A tyrosine on a β-strand marks this site on a DUF2057 domain-containing protein from Shewanella. Polar residues surround it, and a leucine-rich helix lies nearby. The starting design was a 70-residue minibinder that met the site with two helices.

Target: MNIIMMNSFSVKMLLTSTTVGLTLLFGMPAQASSITVPDSMIVETVNGQNVSIKNTIGLSHGQQLVEINYSDLFQDNADDSGHWVRSESLYLTLEVAENQRYELATPDIYSAEDAREFLDNPQVTLSVNGQQQKNVALLTQSQLLTQLVLR

Starting binder: ERRSEEERERERRERYRKKIKEAIKLLAEMDEFKREEEQRGEPLSPEEEEELKEIQQEFQSILLELIREN

All structures and outcomes here are computational predictions, and none was measured by experiment.

The binder's first helix laid Ile20, Ala23, Ile24 and Leu27 along the target helix, around Leu145. Its second helix reached both that helix and the strands, where binder Gln60 hydrogen-bonded to target Tyr91. Each design was made from the incumbent, the best design so far, and compared with it. Mutations always refer to the binder.

## Design 1

K53Q, L64M and R68W together ranked lower than the starting design. On the second helix, Trp68 traded arginine's hydrogen bond to the target's Gln63 backbone for contact with Gln63, Gln64 and Thr93. Met64 reached target Leu65, while position 53 stayed peripheral. Binder Met30, Leu63 and Ile67 each lost a contact, which may have outweighed the gains.

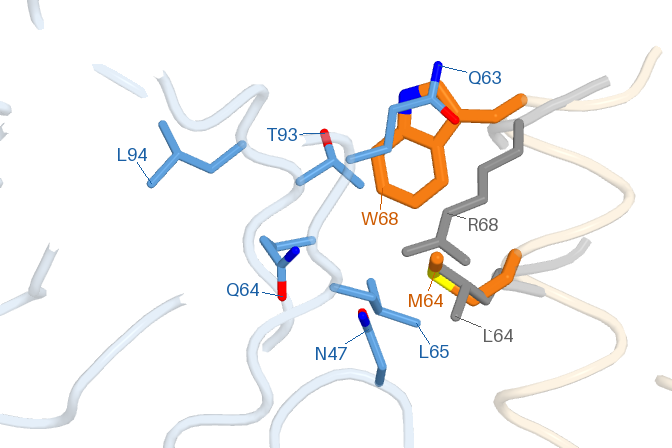
R68W and L64M near target Asn47, Gln63 and Leu65, with old side chains gray, new ones orange and target residues blue. Throughout, dashed lines are the polar contacts of just the one model drawn; the description keeps to bonds found in a majority of the models.

## Design 2

A23L, K34N and F59S were predicted to be strongly deleterious. Leu23 touched target Leu145 as alanine had, but Asn34 gave up a salt bridge to target Glu88. Ser59 was too small to replace phenylalanine against target Gln141 and Leu145. Either loss could have contributed.

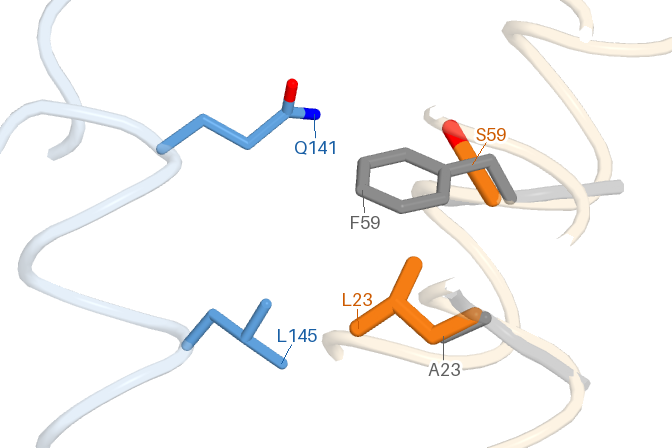
F59S and A23L by target Gln141 and Leu145, with the old binder laid onto the new pose.

## Design 3

Q57L, I67Y and R68N were expected to hurt badly. Leu57 settled against target Gly48, and Asn68 lost the backbone hydrogen bond to target Gln63. Tyr67 formed hydrogen bonds to target Thr93 and Arg151 but left Leu65, suggesting that new polar contacts did not repay the loss of isoleucine's fit.

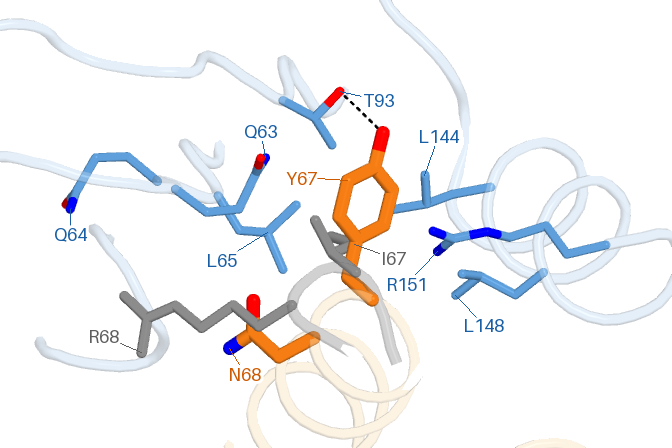
I67Y and R68N near target Gln63, Leu65, Thr93 and Arg151.

## Design 4

R68L alone was predicted to be neutral. Near the end of the second helix, leucine rested against target Gln63 instead of hydrogen-bonding to its backbone. That bond appeared dispensable, and the incumbent stayed.

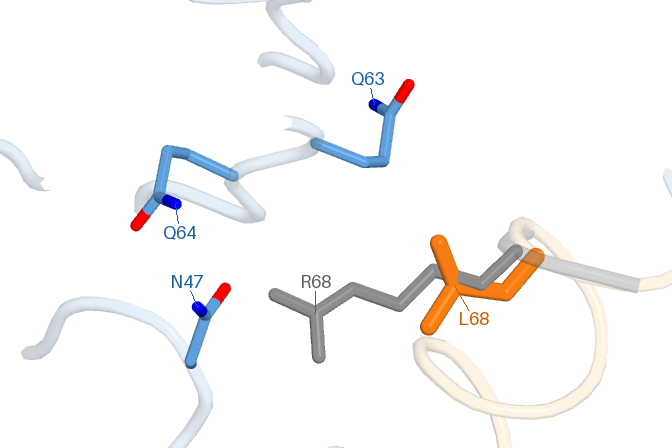
R68L beside target Asn47, Gln63 and Gln64.

## Design 5

With I20V, L63M and L64F, the ranking hardly moved. The shorter Val20 kept target Val149 but lost Leu148. Met63 extended to target Leu145, and Phe64 to target Leu65. Gains and losses may have cancelled, and none of the mutations was kept.

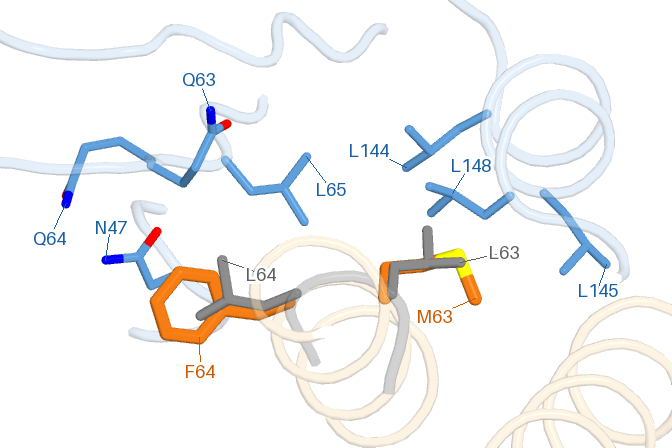
L63M and L64F near target Asn47, Leu65, Leu144 and Leu145.

## Design 6

R68M ranked level with the incumbent and was not adopted. Like leucine, methionine replaced the hydrogen bond with simple contact against target Gln63, again suggesting that this position needed no charge.

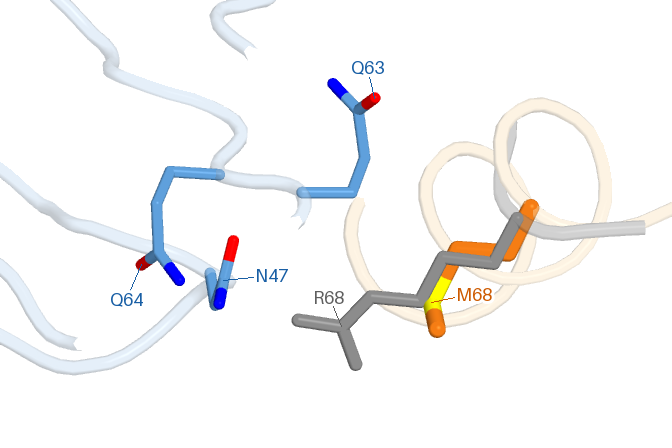
R68M next to target Asn47, Gln63 and Gln64.

## Design 7

L66A was expected to hurt. Leucine had leaned on target Leu148, which alanine could not reach. Binder Leu63 picked up contact with Leu148, but apparently could not replace the missing hydrophobic cover.

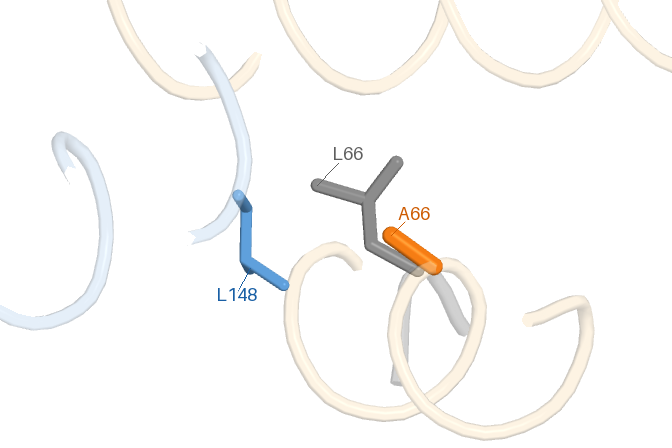
L66A opposite target Leu148.

## Design 8

Q56L ranked far lower. Gln56, on the second helix, had only grazed target Gln141, yet with leucine the binder could not be placed reliably. The starting contacts did not explain so large an effect, though this spot may require a polar group.

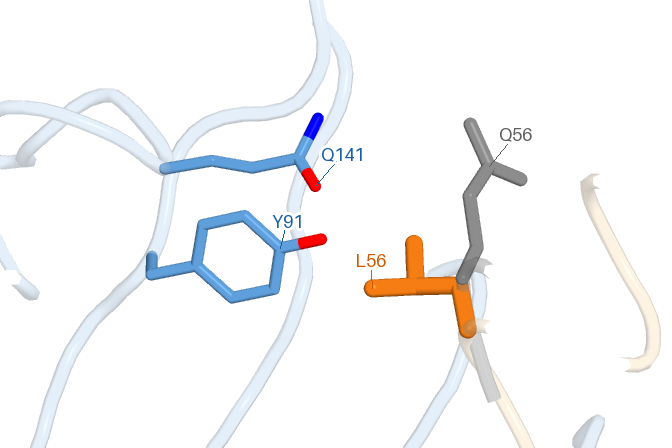
Q56L near target Tyr91 and Gln141, with the variant laid onto the earlier pose.

## Design 9

Combining I24Y, F59A and L64E was predicted to be highly deleterious. Tyr24 moved from target Leu145 to Val149, Ala59 scarcely reached Gln141 or Leu145, and charged Glu64 only brushed Asn47. The binder shifted, and its Tyr16 and Ile20 let go of target Leu148. Several hydrophobic contacts were disturbed at once, so no single cause stood out.

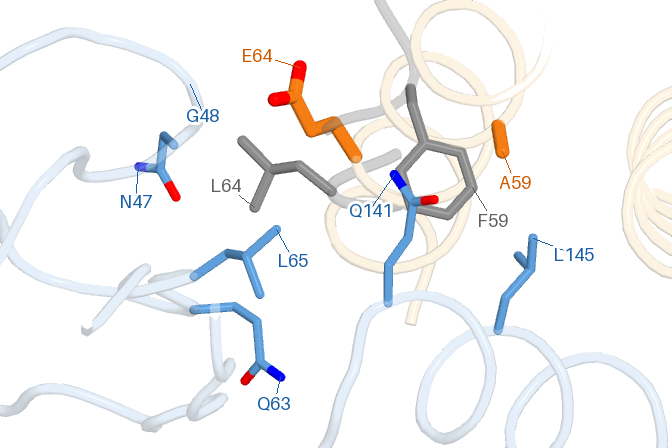
L64E and F59A near target Asn47, Leu65, Gln141 and Leu145.

## Design 10

F59M, Q60F and L63F ranked well below the incumbent. Gln60 had hydrogen-bonded to target Thr45, Glu67, Tyr91 and the Gly48 backbone. Phe60 still touched Gly48 and Tyr91, but its ring could supply none of those bonds. Met59 lost steady contact and the binder moved, although Phe63 spread across target Leu144, Leu145 and Leu148.

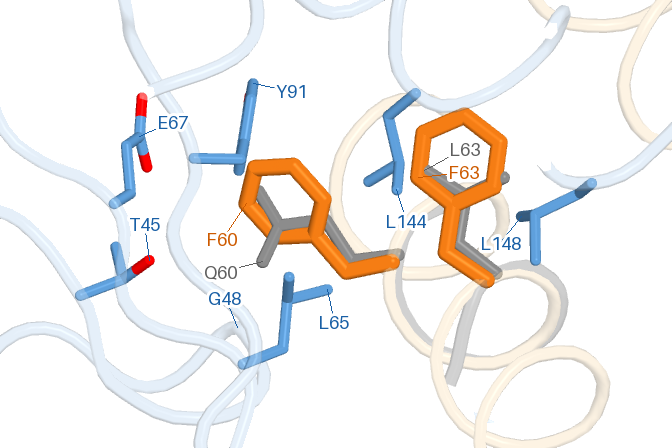
Q60F and L63F near target Glu67, Tyr91 and Leu144, with the old binder laid onto the new pose.

## Design 11

M30V, Q60F and L63Y were expected to hurt severely. No dependable placement emerged, so the new contacts could not be read. The mutations shortened a side chain facing target Gln141, removed the polar group facing Tyr91, and enlarged the residue facing Leu144. Any of these could have unsettled the interface.

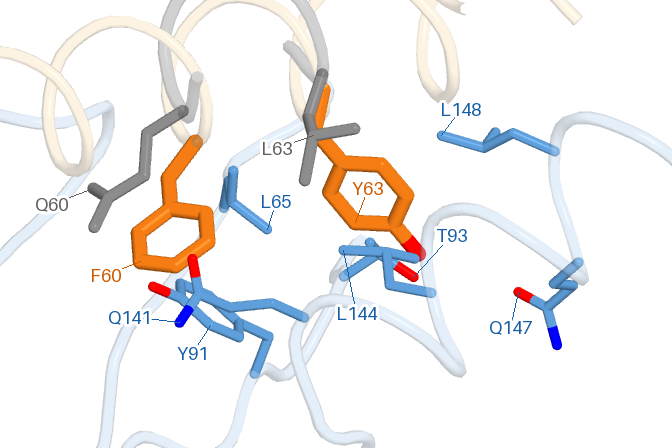
Q60F and L63Y near target Tyr91 and Leu144, with the variant laid onto the earlier pose.

## Design 12

R13E, K25E and L64F ranked higher and became the incumbent. Phe64 kept leucine's contact with target Asn47 and added Leu65, a suitable partner for an aromatic ring, while binder Arg68 lost its hydrogen bond. Positions 13 and 25, on the first helix, had no stable target contact before or after. L64F had also appeared in the neutral Design 5, so the charge reversals may have shared in the gain.

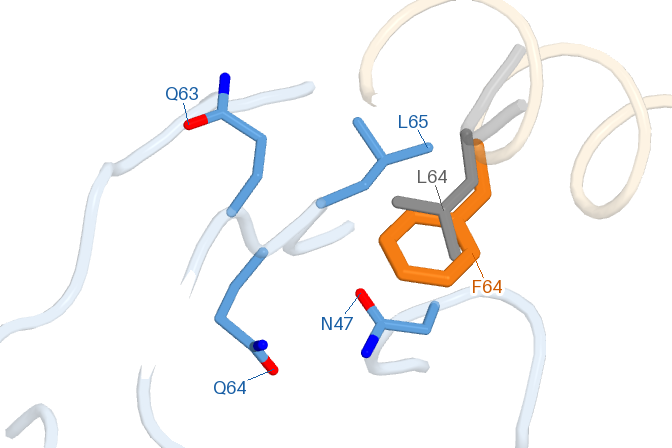
L64F against target Asn47 and Leu65.

## Design 13

F59L, F64W and L66F were predicted to be very deleterious. Leu59 still met target Gln141, and Trp64 spread onto Gln63 and Gln64, but Phe66 made only glancing contact with Leu148. Binder Ile20 and Ile24 lost hydrophobic contacts, and Gln60 lost its bond to target Glu67. The larger rings may have disturbed the fit elsewhere.

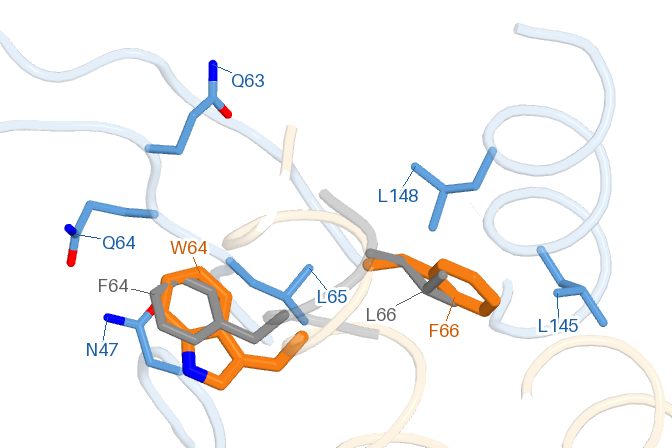
F64W and L66F near target Asn47, Gln63, Leu65 and Leu148.

## Design 14

Q57L by itself was expected to help, and it was carried forward. Leucine sat only loosely by target Thr45, Gly48 and Asn50, much as glutamine had by the latter two. The benefit may have been indirect: binder Lys53 gained a hydrogen bond to target Asn50, Gln60 closed against Thr45, and Leu63 reached Leu148. In hindsight, the accompanying mutations were the likelier problem in Design 3.

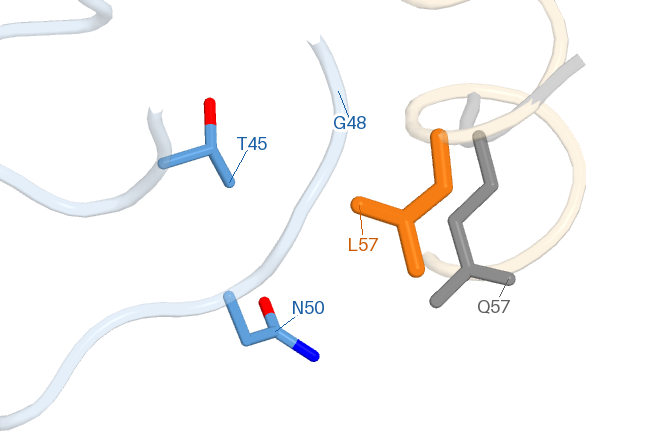
Q57L beside target Thr45, Gly48 and Asn50.

## Design 15

M30F, K53A and Q60M dropped far down the ranking. Phe30 drew back from target Gln141, and Ala53 lost the bond to Asn50. Met60 lay against target Leu65, Glu67 and Tyr91 without glutamine's hydrogen bonds. As with Phe60, a nonpolar side chain seemed ill suited to this polar patch, though neither was tried alone.

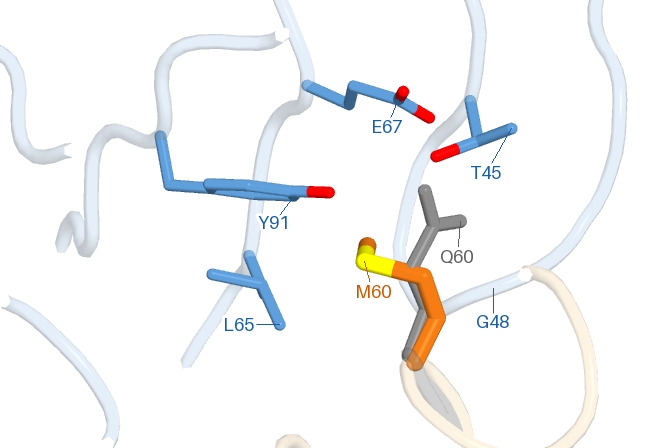
Q60M among target Thr45, Leu65, Glu67 and Tyr91.

## Design 16

K19L, K34R and Q60E were predicted to be beneficial and formed the new incumbent. Glu60 still hydrogen-bonded to the hydroxyls of target Thr45 and Tyr91, although it lost the bond to Glu67 and brought a like charge close to it. Arg34 bonded to target Gln141, where lysine had by then only skimmed Glu88. Leu19 stayed clear of the target, and binder Gln56 gained a bond to Tyr91. The added polar contacts may have outweighed the repulsion, but no mutation could be credited individually.

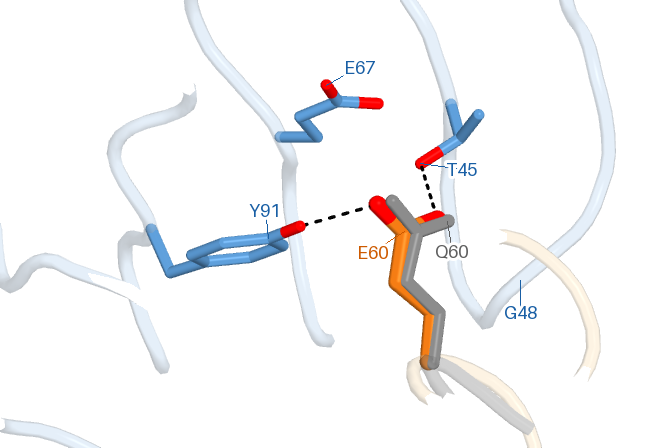
Q60E among target Thr45, Glu67 and Tyr91.

## Design 17

E13Q, F59N and I67W ranked much lower. Gln13 lost a salt bridge that Glu13 had by now formed with target Arg151. Asn59 hydrogen-bonded to target Gln141 in place of the ring's contact. Trp67 touched more of the target, but the binder shifted and its Tyr16, Ile20 and Met30 lost contacts, perhaps because of that bulk.

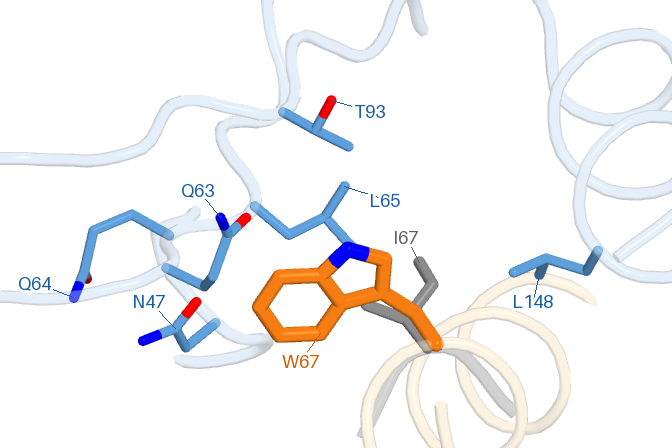
I67W near target Gln63, Leu65, Thr93 and Leu148, with the old binder laid onto the new pose.

## Design 18

On its own, I67Y was expected to hurt. Isoleucine had bridged target Leu65 on a strand and Leu148 on the helix. Tyrosine left both, despite gaining hydrogen bonds to Gln63 and the Leu94 backbone. Binder Lys53 and Gln56 also lost hydrogen bonds. A compact aliphatic side chain seemed to suit this junction better.

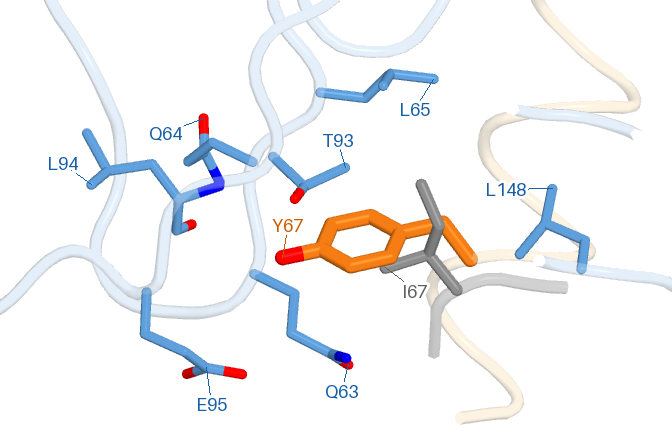
I67Y near target Gln63, Leu65, Leu94 and Leu148.

## What the target wants

Design 16 was the best overall, with a confidently predicted interface, and ranked far higher than the start. It carried R13E, K19L, K25E, K34R, Q57L, Q60E and L64F.

Final binder: ERRSEEEREREREERYRKLIKEAIELLAEMDEFRREEEQRGEPLSPEEEEELKEIQLEFESILFELIREN

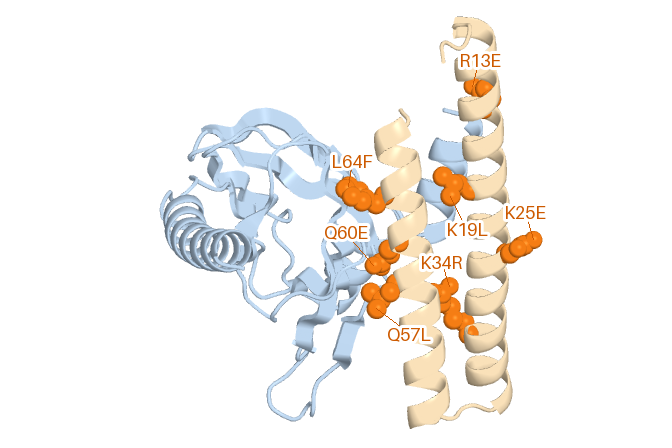
The final complex, with the target pale blue, the binder pale orange and side chains that differ from the start as orange spheres.

The predictions favored hydrophobic cover over the target helix from Leu144 to Val149, supplied by binder Ile20, Ala23, Leu63 and Leu66. Ile67 joined that surface to target Leu65, with Phe64 alongside. Single mutations supported Leu66, Ile67 and Leu57 most directly. Every design that replaced Phe59, opposite target Gln141, ranked far lower, though always with other mutations present.

Around target Tyr91, the predictions favored hydrogen-bonding side chains: glutamate or glutamine at binder position 60, and glutamine at 56, which finally bonded to target Glu67, Ser89 and Tyr91. At the edges, binder Glu13 paired with target Arg151, Arg34 with Gln141, and Lys53 with Asn50. Position 68 tolerated leucine or methionine.

The predictions argued against nonpolar residues at binder positions 56 and 60, small ones at 59 and 66, and large aromatics at 67, even when these made new contacts.